Interviewer: What is the target?

Designer: A DinB family protein from Terriglobia. The site spans helices and neighboring loops, mixing charged and hydrophobic side chains.

Interviewer: The target sequence is: MRVTGVLVCALMACAARAQNPLVTTATQRYFNGVRRNLEASADAMPASKYGFRLTEGQMTFAEWLNHATQRNYSDCAVMKGESVPEAEKEAAKLKHKGEVSKALKESFAYCAEALQGMDDQKAISSPAMSNALLHVLVHNNEIYGNVVGYLRVCGFIPPSTARRGNQGKKD

The starting antibody Fv, numbered sequentially along each chain, is: VH: EVKLVESGGGLVKPGGSLKLSCAASGFTFRRYEMSWVRQTADKRLEWVASILVLGHAYYSGSVKGRFTISRDIARNILYLQMSSLRSEDTAMYYCARTDPDTDGFDHWGQGTLVTVSS VL: DVVVTQTPLSLPVSLGDQASISCRSSEVKPNKEDALVIEWYLQKPGQSPKLLIYKVSNRAPGVPDRFSGSGSGTDFTLKISRVEAEDLGVYYCFDNLFGSAKFGGGTKLEIK

Predicted structure:
């Protein structure tokens, strides 16, 4: 019966629309992880070392964090449907711990708002949206991977390593 | 007790070379940034060079290209190889340890005197 | 290059006086956390320098609470609330900026 088949399809479409947000839930978890790691890295590096370059051809510690800040604004502006905030351009000029760290944390707060309004349908709604969602994770983790070396050379245990060691020593 | 003892200073002619040593004890040497700081006769202090925990070195502009900071982790010795010495390099040379919590030079040796003169 | 200027060059005092030493860095420290590279050292006669104040205002271990540091931007101050004989010597401000760390010229604290 065609009427019975249409009714069953309509009910299944309504049920499918109520599905849990699997992609955005995973994205939020990984975002929180990279945010925690980079913000803790910014705190752990002393102000005197924000100008340190691991090699002559690499960015300074400050410049790595400013790069994260800039891409947080550009990616998360796409997610929010907004023009890129002026803070994106201003981040490139920052060089001292207080201003670099503050700008980084503000850019992560901006992205946290963008992700709070995200769901799986919006995440796949366009190539630009999907690219922004994935790139904010990939780029921040690339930055963290680089700053791990900077921290170790200056004698500091990276945030993710410190958490594993603390869990292993918990008794 | 943290102890830093410099040696190897002396009289050298302009254009000459000299290697300073700093014997370290009382702490885990490989875990600390170490530096050379010098004091000229007018009592002015000048940071000279530092070596980071994993061995990366950096230098003041006044000595870059002429001096090399290095270390022997097994023997707990910090070095300063000085080359192309000039009269303005005449100073008392101190070995200093950076405390990672304060970021300051929390321990200094007693210094070794380098005199560069004709 | 960073230039660090101390004033005065000589500070004669009587025991028990308050003393104040100024340090100016050519590298502006716009925020409180940017200034956390400013340190103070004391060199007593015949001794090596010793860390007195780190990160603008924190006393190194064993430093009496009559010593205090403050400042922001380009201007930093070391104060001694009641000068004692053991406080005499040369005080150095240090801007611990990576790759271009600079000491001030020193301030000799001496008896009038």
């Amino acid at each position: 019966m065609r009427v019975t088949g249409v009714l069953v399809c309509a009910l299944m479409a309504c049920a499918a629309r109520a599905q849990n947000p699997l992609v955005t839930t995973a994205t939020q978890r990984y975002f929180n992880g990279v945010r925690r790691n980079l913000e803790a890295s910014a705190d752990a590096m002393p102000a005197s070392k924000y100008g340190f370059r691991l090699t002559e051809g690499q960015m300074t510690f400050a410049e790595w964090l400013n790069h994260a800040t800039q891409r947080n604004y550009s990616d998360c502006a796409v997610m929010k449907g907004e023009s890129v905030p002026e803070a994106e351009k201003e981040a490139a000029k920052l060089k001292h711990k207080g201003e670099v760290s503050k700008a980084l944390k503000e850019s992560f707060a901006y992205c946290a708002e963008a992700l709070q309004g995200m769901d799986d349908q919006k995440a796949i709604s366009s190539p630009a949206m999907s690219n922004a969602l994935l790139h904010v994770l990939v780029h921040n983790n690339e930055i963290y991977g680089n700053v791990v070396g900077y921290l170790r050379v200056c004698g500091f245990i990276p945030p993710s390593t410190a958490r594993r060691g603390n869990q292993g020593k918990k008794d | 007790e943290v102890k830093l003892v410099e040696s190897g200073g002396g009289l050298v002619k302009p254009g000459g070379s000299l290697k300073l040593s700093c014997a370290a004890s009382g702490f885990t040497f490989r875990r600390y940034e170490m530096s050379w700081v010098r004091q000229t006769a007018d009592k002015r202090l000048e940071w000279v060079a530092s070596i980071l925990v994993l061995g990366h070195a950096y230098y003041s502009g006044s000595v870059k290209g002429r001096f090399t900071i290095s270390r022997d982790i097994a023997r707990n010795i910090l070095y300063l190889q000085m080359s192309s010495l000039r009269s303005e390099d005449t100073a008392m040379y101190y070995c200093a340890r950076t405390d990672p919590d304060t970021d300051g030079f929390d321990h200094w040796g007693q210094g070794t005197l380098v005199t560069v003169s004709s | 290059d960073v230039v660090v200027t101390q004033t005065p060059l000589s500070l004669p005092v009587s025991l028990g006086d308050q003393a104040s030493i100024s340090c100016r860095s050519s590298e502006v420290k716009p925020n409180k956390e940017d200034a956390l590279v400013i340190e103070w050292y004391l060199q007593k006669p015949g001794q090596s320098p010793k860390l007195l104040i780190y990160k603008v205002s924190n006393r190194a271990p064993g430093v009496p609470d009559r010593f205090s540091g403050s400042g922001s931007g380009t201007d930093f101050t070391l104060k001694i609330s009641r000068v004692e004989a053991e406080d005499l010597g040369v005080y150095y401000c240090f801007d611990n900026l990576f790759g271009s760390a600079k000491f001030g010229g020193g301030t000799k604290l001496e008896i009038k």

How do we know what binds?

Designer: Every structure and outcome here is computed, and none is measured. Each mutant is compared with the parent, the best design so far.

Interviewer: Heavy Asp103 contacts target Pro46, Ser48 and Lys49. Light Glu33 grazes target Ala47, Lys97 and Gly98, while light Phe98 meets Ser48, Lys49, Gly51 and Phe52. True or false: heavy Asp103Lys/light Glu33Tyr/light Phe98Tyr binds less well than the parent.

Designer: True, as predicted, and no reliable pose emerges. Replacing a salt bridge to target Lys49 with like charges may hurt, but the swaps can't be separated.

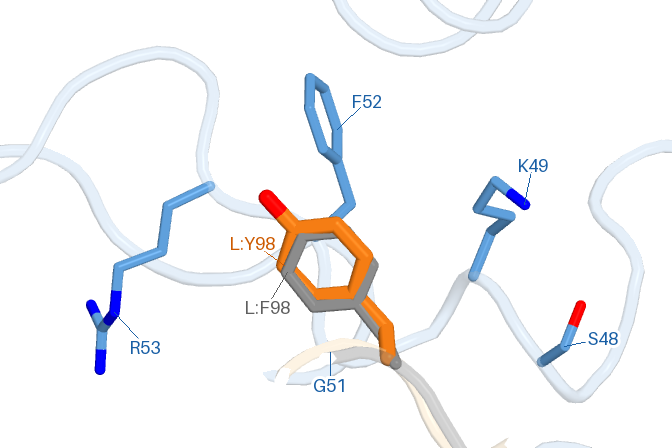
Light Phe98Tyr near target Ser48, Lys49 and Phe52, with the old side chain gray, the new orange and the target blue. Here and below, any dashes link polar atoms that lie close in one sampled model; the text goes by what most predictions agree on, which may be fewer bonds.

Interviewer: Heavy Glu33 forms a salt bridge with target Lys49. Would Glu33Asp make the binder better?

Designer: Probably not; it looks worse, with an uncertain pose. Aspartate keeps the charge but may be too short to reach.

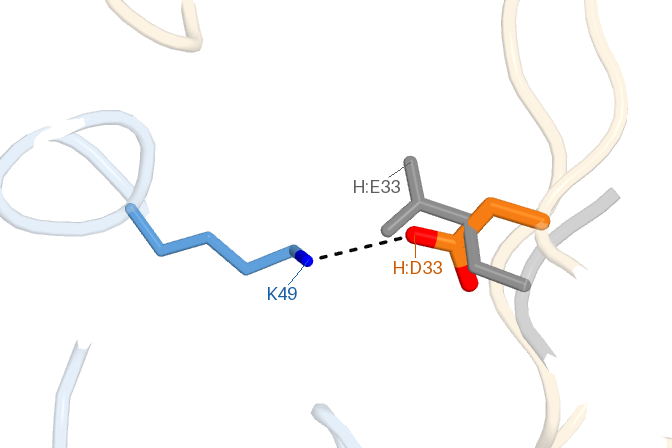
Heavy Glu33Asp with target Lys49.

Interviewer: Heavy Leu52 rests against target Phe52. How would Leu52Ile change engagement?

Designer: It weakens predicted engagement, and the antibody can't be placed with confidence. Isoleucine branches closer to the backbone, which may spoil the fit.

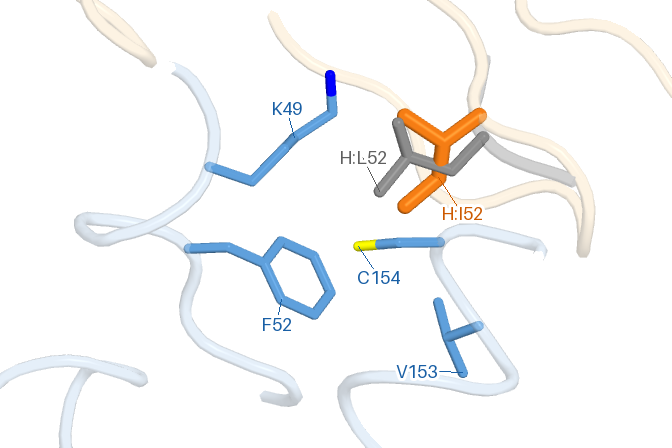
Heavy Leu52Ile near target Phe52, Val153 and Cys154.

Interviewer: Light Lys29 has no lasting target contact. True or false: Lys29Tyr binds less well than the parent.

Designer: False; it is predicted to bind far better and becomes the parent. Tyrosine lies against target His96, probably offering a flat surface that lysine lacks.

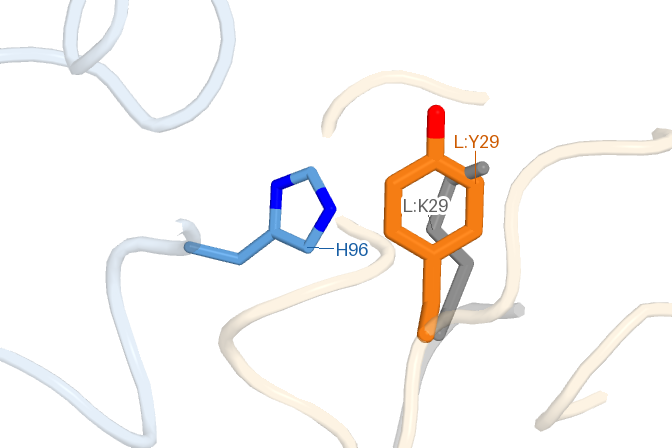
Light Lys29Tyr with target His96.

Interviewer: Light Asn31 brushes target Gly98 and Glu99. Would Asn31Ser help?

Designer: Probably, yes, and it carries forward. Serine only skims Gly98, but light Glu33 now packs there. Perhaps the smaller residue lets the loop settle closer.

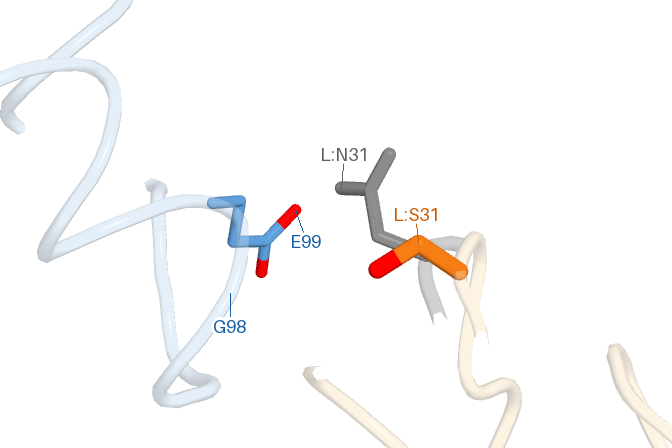
Light Asn31Ser near target Gly98 and Glu99.

Interviewer: Light Tyr29 sits on target His96. What would Tyr29Met do to engagement?

Designer: It weakens it sharply in the model. Methionine hardly reaches His96, and contacts gained elsewhere don't compensate. With lysine also poorer, an aromatic ring seems to matter.

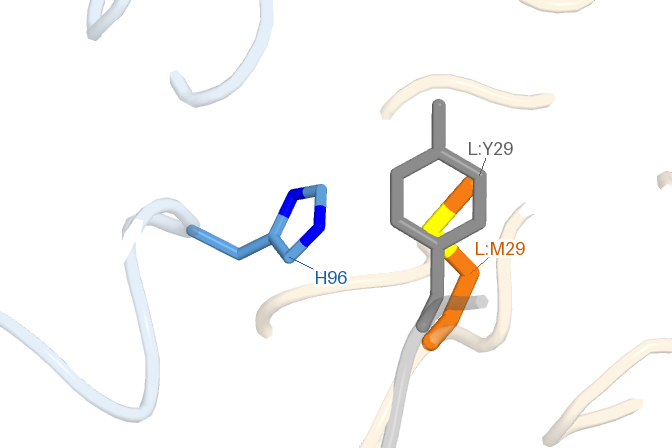
Light Tyr29Met with target His96.

Interviewer: Light Glu27 pairs with target Lys95, and both hydrogen-bonds to and packs against His96. True or false: Glu27Lys binds less well.

Designer: True, it is expected to bind much less well. Those contacts vanish, and light Leu97 loses His96 too. Target Lys95 likely repels the new positive charge.

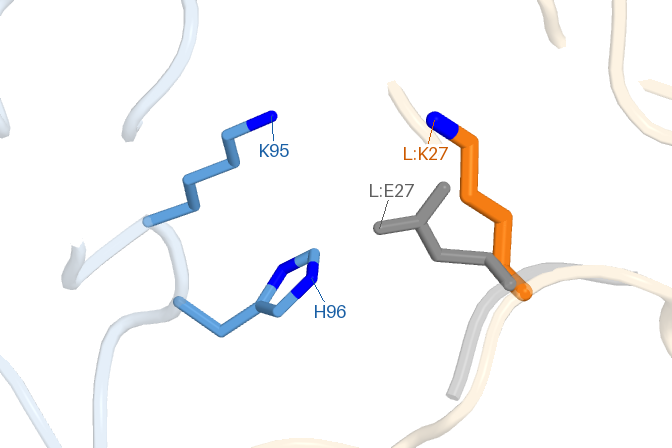
Light Glu27Lys near target Lys95 and His96.

Interviewer: Heavy Glu33 bridges to target Lys49, light Ser31 grazes target Gly98, and light Leu97 leans on target His96. Would heavy Glu33Pro/light Ser31Ala/light Leu97Ile be an improvement?

Designer: Probably not; it looks worse. Proline and alanine make no stable contact, and isoleucine just brushes target Ser48 and His96. The lost bridge is a suspect, though no swap is isolated.

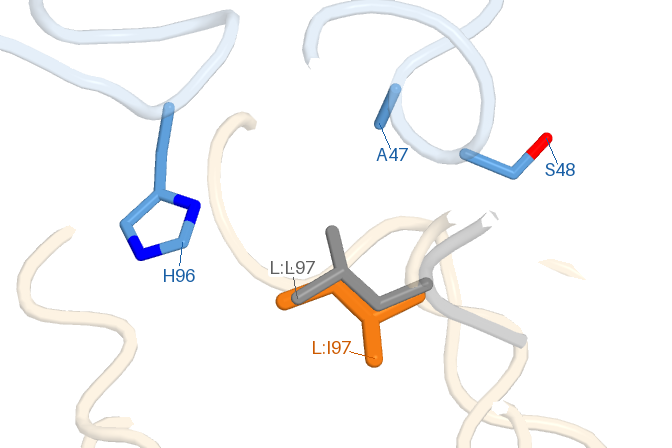
Light Leu97Ile near target Ala47, Ser48 and His96.

Interviewer: Light Phe98 shares a backbone hydrogen bond with target Ser48 and packs against Lys49 and Phe52. How would Phe98Leu affect engagement?

Designer: Predicted engagement is about unchanged, so the parent stays. Leucine keeps all those contacts, suggesting that a ring is optional here.

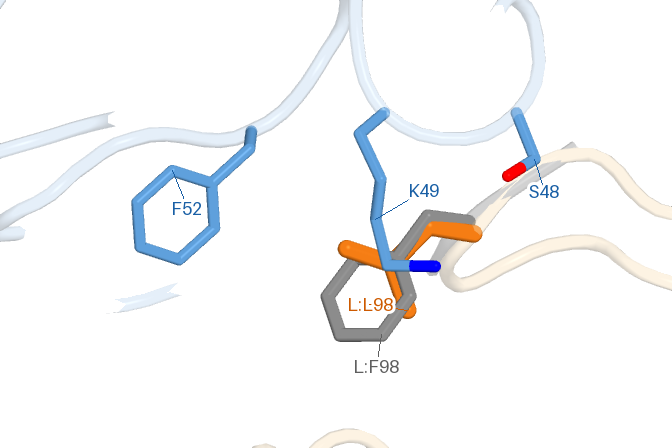
Light Phe98Leu with target Ser48, Lys49 and Phe52.

Interviewer: Heavy Arg31 lightly touches target Lys170 and Asp171. True or false: Arg31Met binds less well.

Designer: False; it is predicted to bind about as well, and the parent stands. Methionine holds no contact, so that touch probably contributes little.

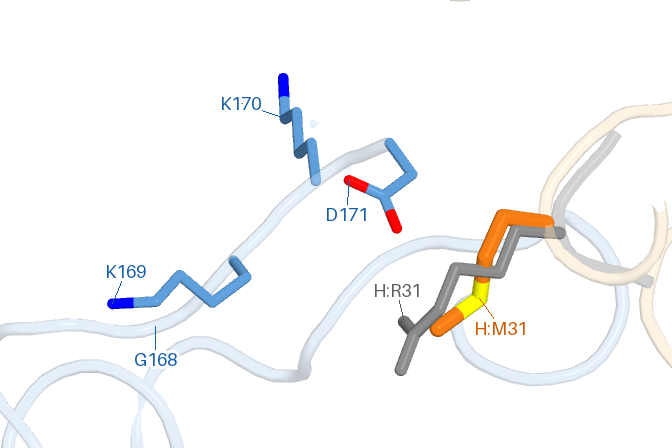
Heavy Arg31Met near target Lys170 and Asp171.

Interviewer: In the light chain, Glu27 holds target Lys95 and His96, Asn96 skims target Ser48, and Leu97 meets target His96. Would Glu27Asp/Asn96Asp/Leu97Arg make the binder better?

Designer: Probably not; it looks far worse. Light Asp27 keeps the salt bridge but loses His96, and light Asp96 still skims Ser48. Light Arg97 packs on His96 but brings positive charge near Lys95. Shorter reach and repulsion could both contribute.

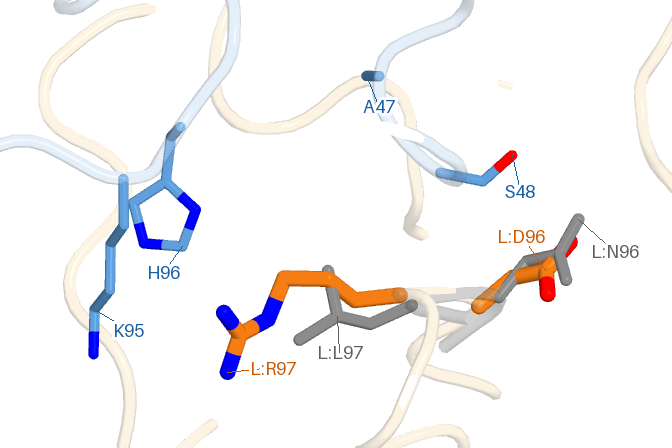
Light Asn96Asp/Leu97Arg near target Ser48, Lys95 and His96.

Interviewer: How would heavy Glu33Ala, at the salt bridge to target Lys49, change engagement?

Designer: It weakens modelled engagement. Alanine makes no steady contact, and although heavy Asp103 picks up a bridge to Lys49, that falls short. Given the aspartate result, both charge and length seem to count.

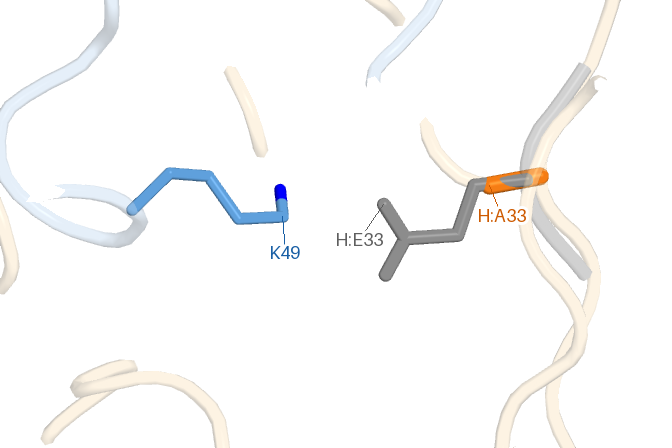
Heavy Glu33Ala with target Lys49.

Interviewer: In the heavy chain, Arg31 grazes target Lys170 and Asp171, His56 touches target Val153, and Pro100 has no settled contact. True or false: Arg31Tyr/His56Trp/Pro100Glu binds less well.

Designer: True, much less well by prediction. Tyrosine makes no lasting contact, yet tryptophan keeps Val153 and adds packing and a hydrogen bond with target Leu54, while glutamate reaches target Phe156. Heavy Asp103 loses target Pro46 and light Leu97 loses target His96, so the binder may shift, but the cause is unclear.

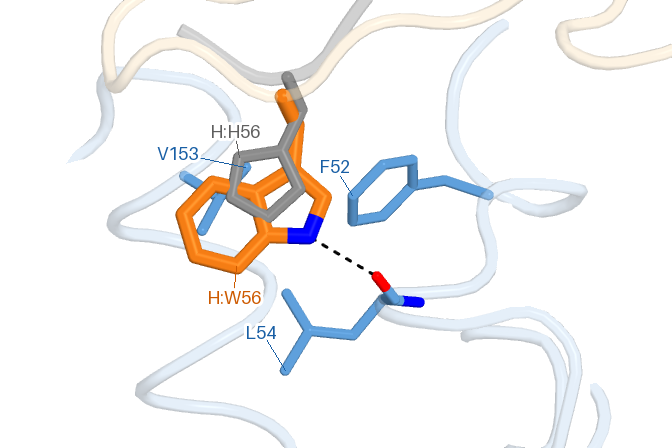
Heavy His56Trp near target Phe52, Leu54 and Val153.

Interviewer: Heavy Val53 rests on target Gly155, heavy Gly55 has no regular partner, and light Phe98 meets target Ser48, Lys49 and Phe52. Would heavy Val53Arg/heavy Gly55Arg/light Phe98Tyr help?

Designer: Probably, yes; this becomes the parent. Heavy Arg53 keeps Gly155, adds packing and a backbone hydrogen bond with target Val153, and bridges to target Asp171. Heavy Arg55 finds no partner. Light Tyr98 keeps the old contacts and adds target Gly51. The added contacts may explain the gain, but the credit can't be divided.

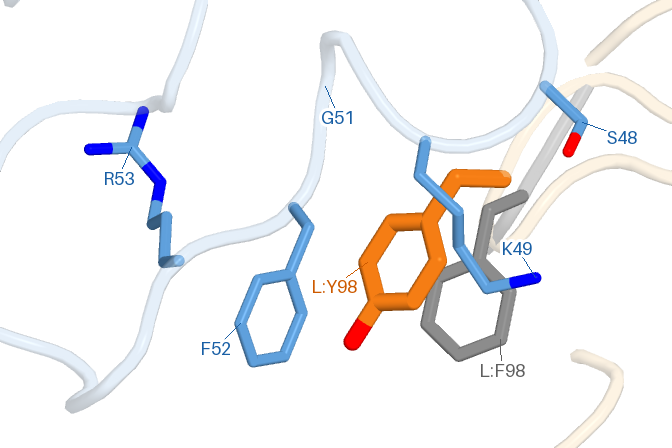
Light Phe98Tyr near target Ser48, Lys49, Gly51 and Phe52.

Interviewer: Light Leu36 only just touches target Ala47. How would Leu36Ala change engagement?

Designer: It strengthens predicted engagement and is kept. Alanine touches Ala47 just as lightly, so the contacts don't explain why.

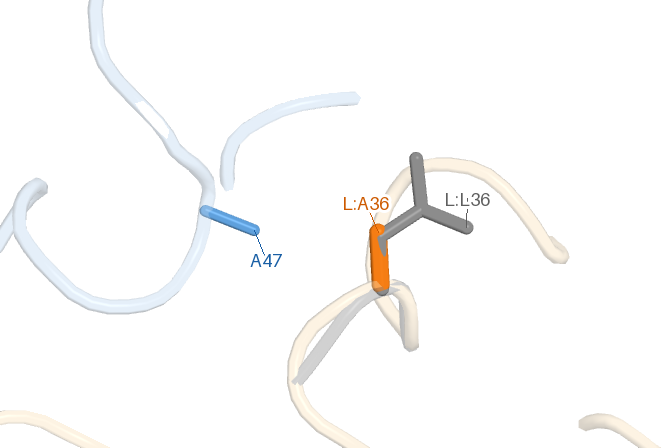
Light Leu36Ala with target Ala47.

Interviewer: Heavy Arg31 now forms a salt bridge with target Asp171. True or false: Arg31Lys binds less well.

Designer: False; predicted binding is about the same, and the parent remains. Lysine loses the bridge, which therefore seems dispensable, in keeping with the methionine result.

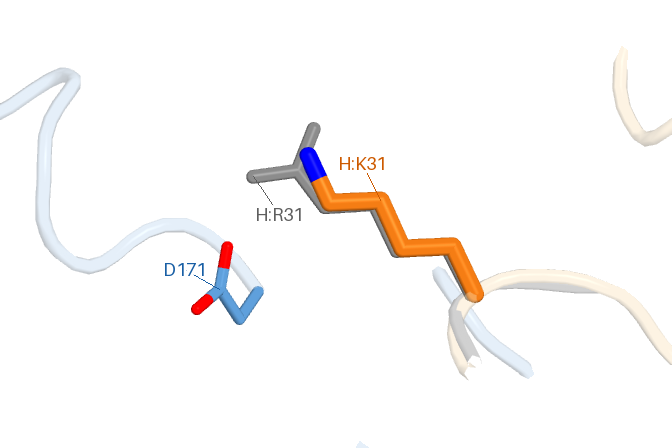
Heavy Arg31Lys with target Asp171.

Interviewer: Which design comes out best?

Designer: The one with heavy Val53Arg/Gly55Arg and light Lys29Tyr/Asn31Ser/Leu36Ala/Phe98Tyr. It is predicted to bind far better than the start, with a confidently modelled interface.

Its sequence is: VH: EVKLVESGGGLVKPGGSLKLSCAASGFTFRRYEMSWVRQTADKRLEWVASILRLRHAYYSGSVKGRFTISRDIARNILYLQMSSLRSEDTAMYYCARTDPDTDGFDHWGQGTLVTVSS VL: DVVVTQTPLSLPVSLGDQASISCRSSEVYPSKEDAAVIEWYLQKPGQSPKLLIYKVSNRAPGVPDRFSGSGSGTDFTLKISRVEAEDLGVYYCFDNLYGSAKFGGGTKLEIK

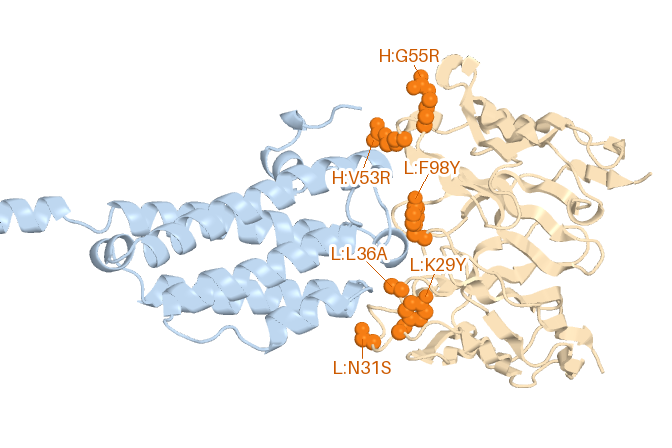
The final complex, with the target pale blue, the binder pale orange and side chains that differ from the start as orange spheres.

Interviewer: What does this target want from a binder?

Designer: The predictions favor glutamates at heavy 33 and light 27, facing target Lys49 and Lys95, an aromatic ring at light 29 against target His96, and leucine at heavy 52 against target Phe52. Light 98 bonds to target Ser48 through its backbone and accepts leucine as well as a ring. Small residues suit light 31 and 36, while heavy 31 is tolerant. Arginine at heavy 53, beside target Val153, is promising, though supported only in combination.

They argue against shortening or removing those glutamates, placing positive charge near target Lys95, or using isoleucine at heavy 52. An added contact alone doesn't guarantee better predicted binding.